# Designing a minibinder for a copper-responsive regulator

The target is a bacterial Cu(I)-responsive transcriptional regulator. Its site is mostly helical, with positively charged side chains set among hydrophobic ones.

Target sequence: MNIGEASKQSGVSERMIRHYEKIGLIPAPPRRGAGYRDYGESDLHRLRFIANARDLGFPIEEIRTLLGLWADTGRSSADVKRVALARAEELQRKAEALTTLRETLVDLAERCHGDERPDCPIIAELSLDRKC

Starting binder, 83 residues: SRLAEIVRIAERAFGSNPELAAAFVRVLTEPYEDSYAFEQAWVRVIEEIDDDYLDRAIDLFSYLFGGGEDALEKAIAYVERNQ

The two are predicted to dock like this:
């Protein structure tokens, strides 16, 4: 199938398919007929794998590792589990940071009267001159 | 300096499109919390760029994506080789 059809069936844009080919995340497909790229079913499976992994927050170099493990018939499920758990731990740290930020905003809001008075802890907190 | 080299690359590659040159510099110089965030910023540039610059952008990001001490050197050589 051509690049347009591969894009439609994988959900990966044509521009990103070209980019993934350039960086070696997928192999260059064979050419057919008038020189068009001919993507096969294995290319679609790779593209969907990449898209799914990006959606889970895997950076491209970790996706490269996972694709290598997927293609390795002698692979150990322990190696795949280790990569997944490392990513899950990083996502947990991000979730905790976001939870802390949410709790800070809720606490500021709870200290605000929420009426017509102009004084507000939210504005007071945002107007402080402090470093990040 | 690294910043001066990044600016020179952007001007050579995208100088006829100042908004794109500025976007390229910004992607390479902003602090990112991790490599995923950096990659998402660069993906956004690739998806929105004019077709006239697309191959150039893909080539430059592929040199710079891998990192390493010679990534900027390769990118400079690329823009100096291609008019």
């Amino acid at each position: 199938m051509n690049i347009g059809e591969a894009s439609k069936q994988s959900g990966v844009s044509e521009r990103m398919i070209r980019h993934y080919e350039k960086i070696g995340l997928i192999p260059a497909p064979p050419r057919r007929g008038a020189g068009y790229r001919d993507y096969g079913e294995s290319d679609l499976h790779r593209l969907r794998f990449i898209a799914n992994a990006r959606d889970l927050g895997f950076p491209i170099e970790e996706i490269r590792t996972l694709l290598g493990l997927w293609a390795d018939t002698g692979r150990s499920s322990a190696d795949v589990k280790r990569v997944a758990l490392a990513r899950a731990e990083e996502l947990q740290r991000k979730a905790e940071a976001l939870t802390t930020l949410r709790e800070t905003l809720v606490d500021l809001a709870e200290r605000c009267h929420g009426d017509e008075r102009p004084d507000c802890p939210i504005i007071a907190e945002l107007s402080l001159d402090r470093k990040c | 300096s690294r910043l001066a080299e990044i600016v020179r690359i952007a001007e050579r590659a995208f100088g006829s499109n100042p908004e794109l040159a500025a976007a390229f510099v910004r992607v390479l110089t902003e602090p990112y919390e991790d490599s995923y965030a950096f990659e998402q910023a660069w993906v956004r540039v690739i998806e929105e760029i004019d077709d006239d610059y697309l191959d150039r952008a893909i080539d430059l990001f592929s040199y710079l994506f891998g990192g390493g001490e010679d990534a900027l050197e390769k990118a400079i050589a690329y823009v100096e080789r291609n008019q």

The binder's third helix lies against the target's Met16, His19, Arg54 and Ile60, while its fourth faces the target's Arg15, Arg18 and Lys22. All structures and binding effects here are computed, so experiments might disagree. Each candidate is made from the incumbent, the best design so far.

## The two contact helices

Q: The binder's Trp42 touches the target's His19 and Ile60, Glu47 its Ser13 and Arg15, and Ile58 its Arg18 and Lys22. What would you expect from leucine, aspartate and glutamate in their respective places?

A: Probably much weaker binding. No reliable complex emerges, perhaps because two large hydrophobic contacts are cut back together.

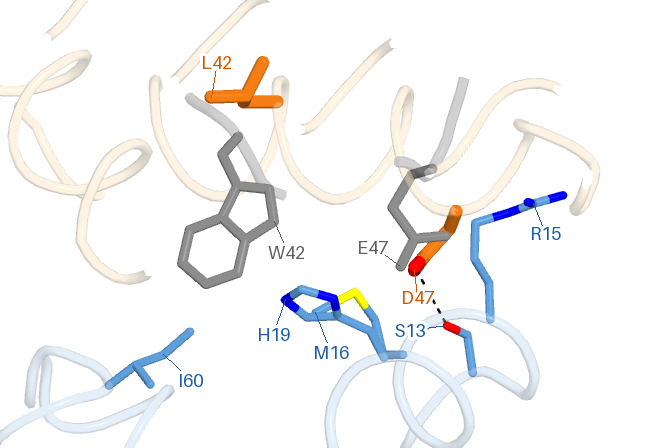
Leucine in place of Trp42 and aspartate in place of Glu47 (old gray, new orange), with target Ser13, His19 and Ile60 in blue. Throughout, dashed lines are the polar contacts of just the one model drawn; only those that persist from model to model count as bonds in the text.

Q: The binder's Ser35 grazes target Pro59, and its Phe65 rests on target Ile60. Do alanine in place of Ser35 and tyrosine in place of Phe65 improve or spoil binding?

A: They improve predicted binding, and both carry forward. Their own contacts persist, while binder Glu39 gains packing against target Arg54, and binder Ile58 against target His19. Alanine may steady the helix, but neither change can be credited alone.

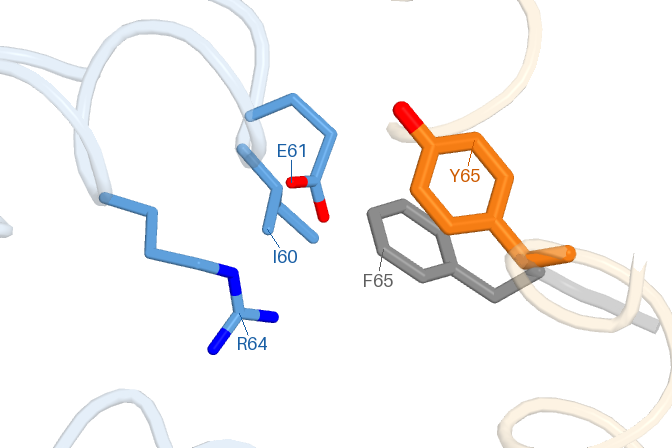
Tyrosine in place of Phe65, beside target Ile60.

Q: The binder's Glu47 hydrogen-bonds to target Ser13, and its Ile49 backbone to target Arg15. How do alanine in place of Glu47 and methionine in place of Ile49 alter the interaction?

A: The modelled interaction is greatly diminished, with no dependable placement. Alanine's side chain cannot hydrogen-bond, which may contribute.

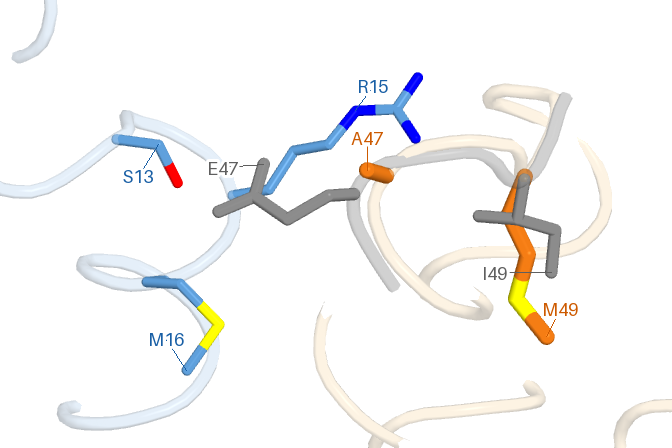
Alanine in place of Glu47 and methionine in place of Ile49, overlaid on the earlier pose near target Ser13 and Arg15.

Q: The binder's Glu33 brushes target Lys94, while its Glu39 and Asp59 form salt bridges with target Arg54 and Lys22. Is binding predicted to strengthen with valine in place of Glu33, glutamine in place of Glu39 and asparagine in place of Asp59?

A: No, it appears far weaker, and the arrangement is uncertain. Neutralizing the partners of two positive target residues is a plausible cause.

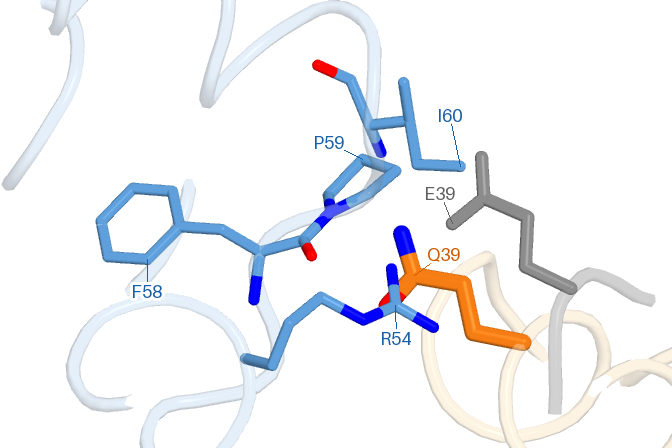
Glutamine in place of Glu39, overlaid near target Arg54 and Ile60.

Q: The binder's Glu39 also hydrogen-bonds to the backbone of target Ile60, and its Ile46 lies against target Arg15, Met16 and His19. Does leucine in place of each hurt?

A: Yes, predicted binding suffers badly, and no clear docking remains. Leucine cannot reproduce glutamate's polar bonds, though altered branching at position 46 could also matter.

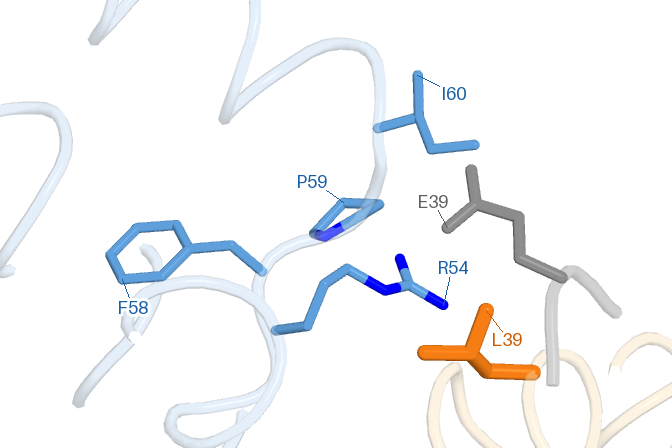
Leucine in place of Glu39, overlaid near target Arg54 and Ile60.

Q: What would you expect from aspartate in place of Glu47, which bonds to target Ser13, and leucine in place of Tyr65, which touches target Ile60?

A: Binding is expected to weaken greatly. The complex is unresolved, so the acid's shorter reach and the missing ring are only possible explanations.

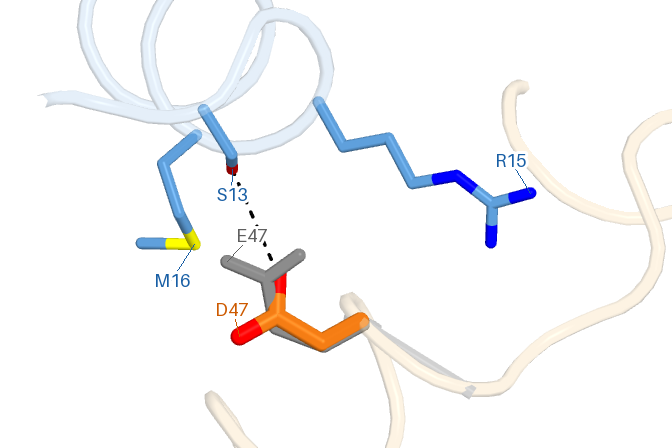
Aspartate in place of Glu47, near target Ser13 and Arg15.

Q: The binder's Tyr36 hydrogen-bonds to the backbone of target Arg54, its Glu39 pairs with that arginine, and its Glu48 skims target Arg15. Do phenylalanine, aspartate and proline in their respective places improve or spoil binding?

A: They spoil it severely in the prediction, leaving no trustworthy pose. Any could contribute: phenylalanine lacks the hydroxyl, aspartate is shorter, and proline tends to disrupt helices.

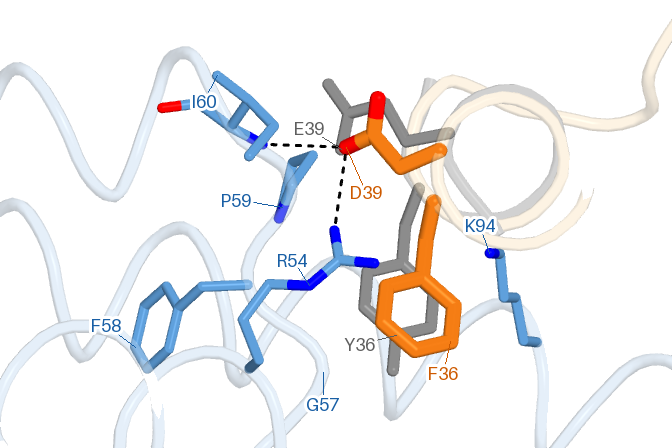
Phenylalanine in place of Tyr36 and aspartate in place of Glu39, near target Arg54, Gly57 and Ile60.

## The connecting loop and its neighbours

Q: The binder's Phe38 has no lasting target contact, its Ile49 backbone bonds to target Arg15, and its Tyr65 meets target Ile60. How do leucine in place of both Phe38 and Ile49, and phenylalanine in place of Tyr65, alter the interaction?

A: The computed interaction is greatly diminished. The backbone bond survives, but position 65 loses steady contact and binder Glu39 stops packing against target Arg54. Phe38 may support the binder's fold, although its effect is not isolated.

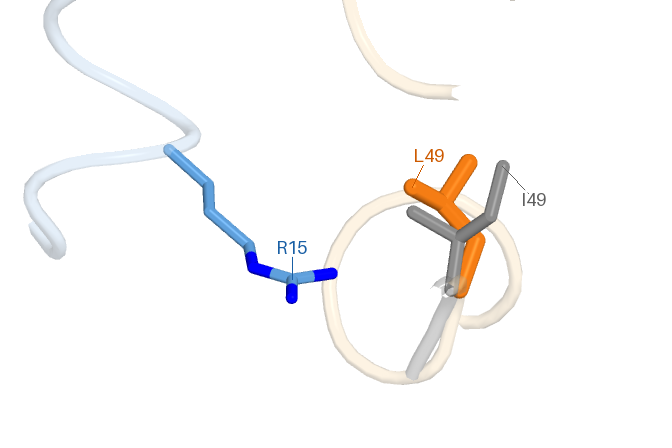
Leucine in place of Ile49, beside target Arg15.

Q: The binder's Ile46 sits against target Arg15, Met16 and His19, and its Tyr65 against target Ile60. Is binding predicted to strengthen with arginine in place of Ile46 and glutamate in place of Tyr65?

A: No, it appears far weaker, without a convincing complex. Both changes put charge into packing positions, and the new arginine may repel target Arg15.

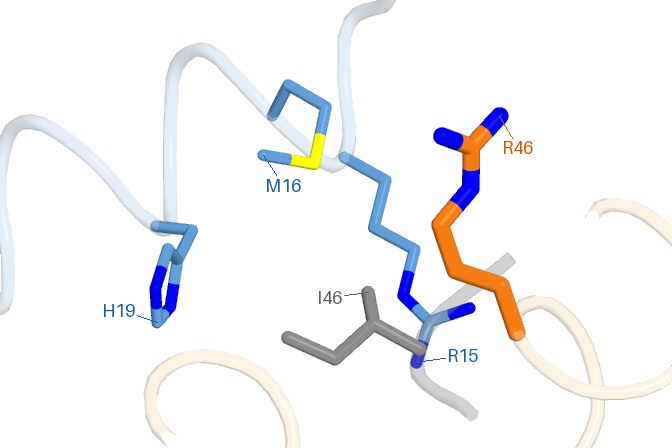
Arginine in place of Ile46, near target Arg15, Met16 and His19.

Q: The binder's Leu54 touches target Arg15, its Asp55 pairs with target Arg18, and its Ile58 meets target Arg18, His19 and Lys22. Do methionine, alanine and leucine in their respective places hurt?

A: Yes, modelled binding falls sharply, and placement becomes uncertain. Removing the salt bridge while reshaping its hydrophobic neighbours probably disturbs the fit.

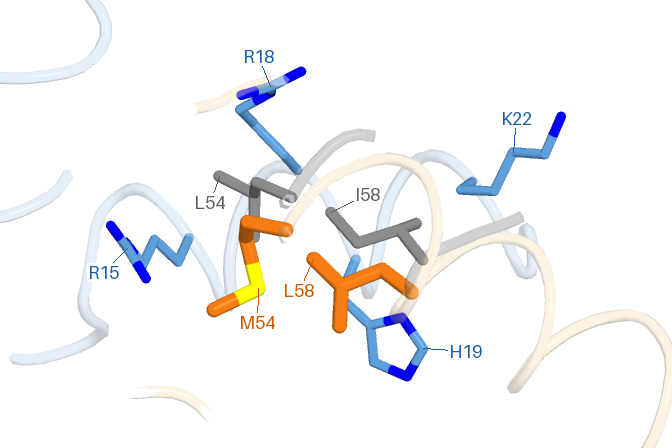
Methionine in place of Leu54 and leucine in place of Ile58, overlaid near target Arg15, Arg18 and Lys22.

Q: The binder holds target Arg15 through the Ile49 backbone and an Asp51 salt bridge. What would you expect from tyrosine in place of both Ile49 and Asp51?

A: Much weaker binding is predicted, with no settled pose. The acid is gone, and two bulky rings may distort the turn between the helices.

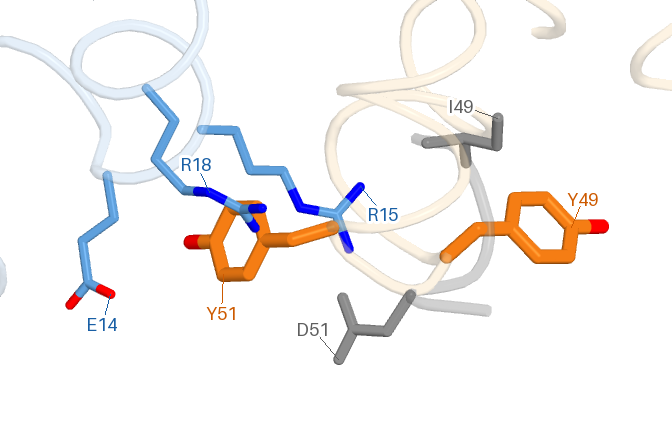
Tyrosine in place of Ile49 and Asp51, overlaid near target Arg15 and Arg18.

## Along the target helix from Met16 to Ile23

Q: The binder's Val7 has no steady target partner, its Val43 touches target Met16, and its Ser62 grazes target Lys22 and Ile23. Do arginine in place of Val7 and alanine in place of both Val43 and Ser62 improve or spoil binding?

A: They improve predicted binding, and this candidate becomes the incumbent. Ala43 retains target Met16 and Ala62 settles against target Lys22, though binder Ile58 loses target His19. Alanine favors helices and may suit lysine's hydrocarbon stem, but the three effects cannot be separated.

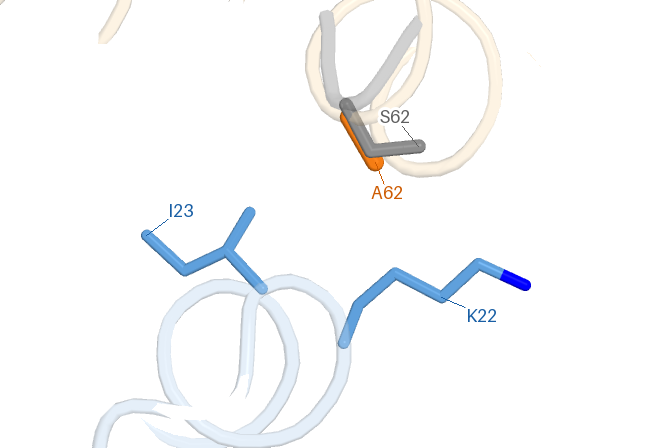
Alanine in place of Ser62, beside target Lys22 and Ile23.

Q: How is the interaction altered by tyrosine in place of Phe61, which rests on target His19, and alanine in place of Val79, which has no regular target contact?

A: The modelled interaction is enhanced, and both changes are kept. Tyr61 reaches target Ile23 as well as His19. Binder Trp42 and Ile58 gain packing on that histidine as Ile46 loses it, and some contacts with target Arg15 and Arg18 lapse. The ring's broader contact may help, though Ala79 could contribute indirectly.

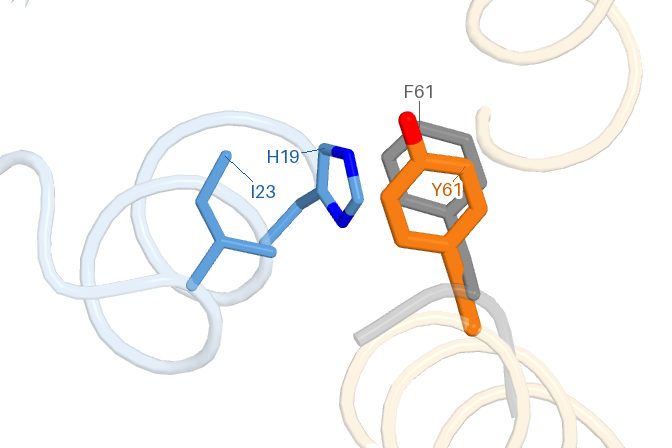
Tyrosine in place of Phe61, beside target His19 and Ile23.

## Around the target's arginines

Q: The binder's Asp34 pairs with target Lys94 near the like-charged target Glu90, while its Ile49 and Leu54 contact target Arg15. Is binding predicted to strengthen with asparagine in place of Asp34, leucine in place of Ile49 and alanine in place of Leu54?

A: No, it appears weaker. Asn34 only brushes target Lys94. Leu49 and Ala54 still contact target Arg15, but binder Ile46 shifts its packing from that arginine to target His19. The lost salt bridge may outweigh hydrogen bonds gained elsewhere.

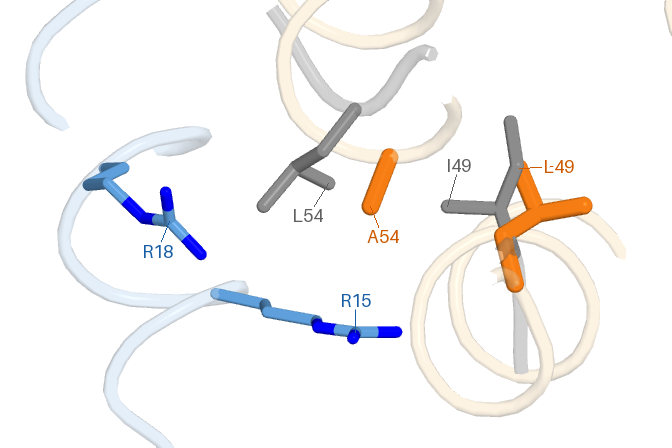
Leucine in place of Ile49 and alanine in place of Leu54, near target Arg15 and Arg18.

Q: The binder's Glu47 bonds to target Ser13, and its Asp51 to target Arg15. Do aspartate in place of Glu47 and glutamate in place of Asp51 hurt?

A: No, predicted binding is essentially unchanged, and the incumbent stays. Asp47 loses the serine bond, while Glu51 bridges to both target Arg15 and Arg18. Charge is preserved, and the gain may offset the loss.

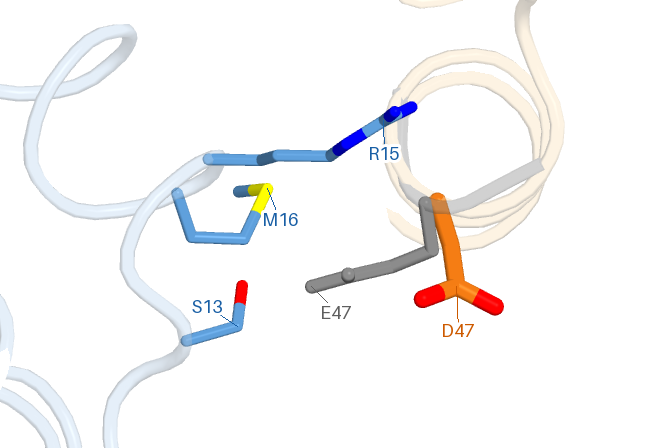
Aspartate in place of Glu47, near target Ser13 and Arg15.

Q: The binder's Tyr36 bonds to the backbone of target Arg54 and covers target Gly57 and Phe58, while its Ala43 touches target Met16. What would you expect from glutamine in place of Tyr36 and tryptophan in place of Ala43?

A: Binding is expected to be far weaker. Trp43 reaches target Met16, Arg54 and Ile60, but Gln36 keeps only target Gly57, and binder Glu39 loses its salt bridge. The large ring may gain its contacts by displacing more useful ones.

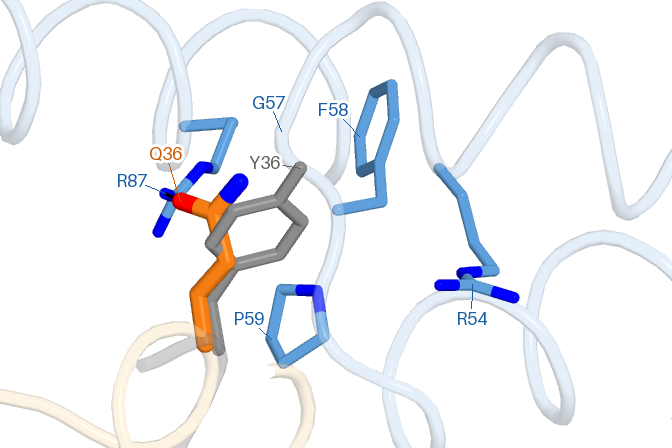
Glutamine in place of Tyr36, near target Arg54, Gly57 and Phe58.

Q: The binder's Glu39 holds target Arg54 and Ile60, its Ile46 target Arg15 and Met16, and its Glu47 target Ser13. Do glutamine, aspartate and isoleucine in their respective places improve or spoil binding?

A: They spoil computed binding severely, and no credible complex remains. Giving up a charge pair, a hydrophobic contact and a hydrogen bond together is probably too costly.

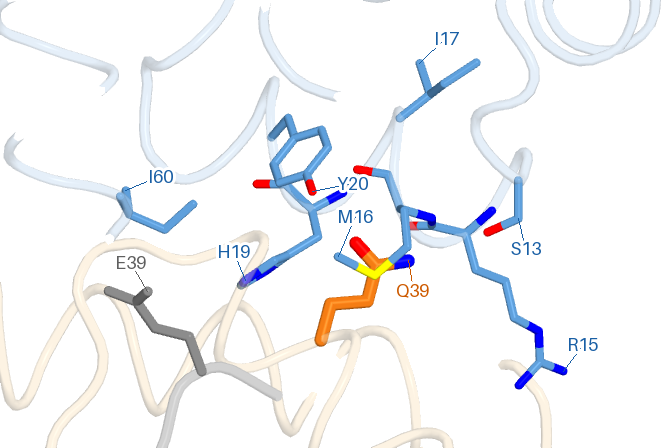
Glutamine in place of Glu39, overlaid on the earlier pose with target Met16, His19 and Ile60.

## The whole interface

The best design is the candidate that introduces Tyr61 and Ala79, and it also carries Arg7, Ala35, Ala43, Ala62 and Tyr65. It is predicted to bind far better than the start, with a confidently modelled interface.

Final sequence: SRLAEIRRIAERAFGSNPELAAAFVRVLTEPYEDAYAFEQAWARVIEEIDDDYLDRAIDLYAYLYGGGEDALEKAIAYAERNQ

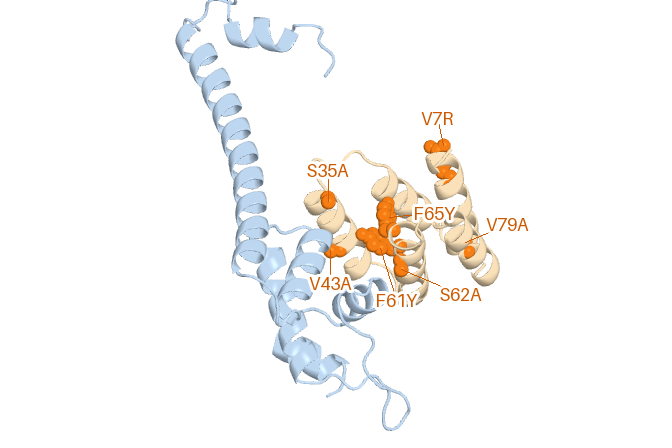
The final complex, with the target pale blue, the binder pale orange and side chains that differ from the start as orange spheres.

The predictions favor acids facing the target's positive residues: binder Asp34, Glu39, Asp51, Asp55 and Asp59 pair with target Lys94, Arg54, Arg15, Arg18 and Lys22, respectively. The binder's Tyr36, Gln40 and Glu47 add hydrogen bonds, as does its backbone at positions 46 and 49.

For packing, they favor aromatic rings at binder positions 36, 42 and 61, aliphatic side chains at 46, 54 and 58, and small alanines at 43 and 62. Tyrosine is worth keeping at 65, although the final contacts do not explain why.

Because the changes come in groups, these preferences are inferences. The modelled results argue against neutralizing the salt-bridging acids, putting charge at positions 46 or 58, adding bulk at 43 or in the connecting loop, and placing proline in the third helix.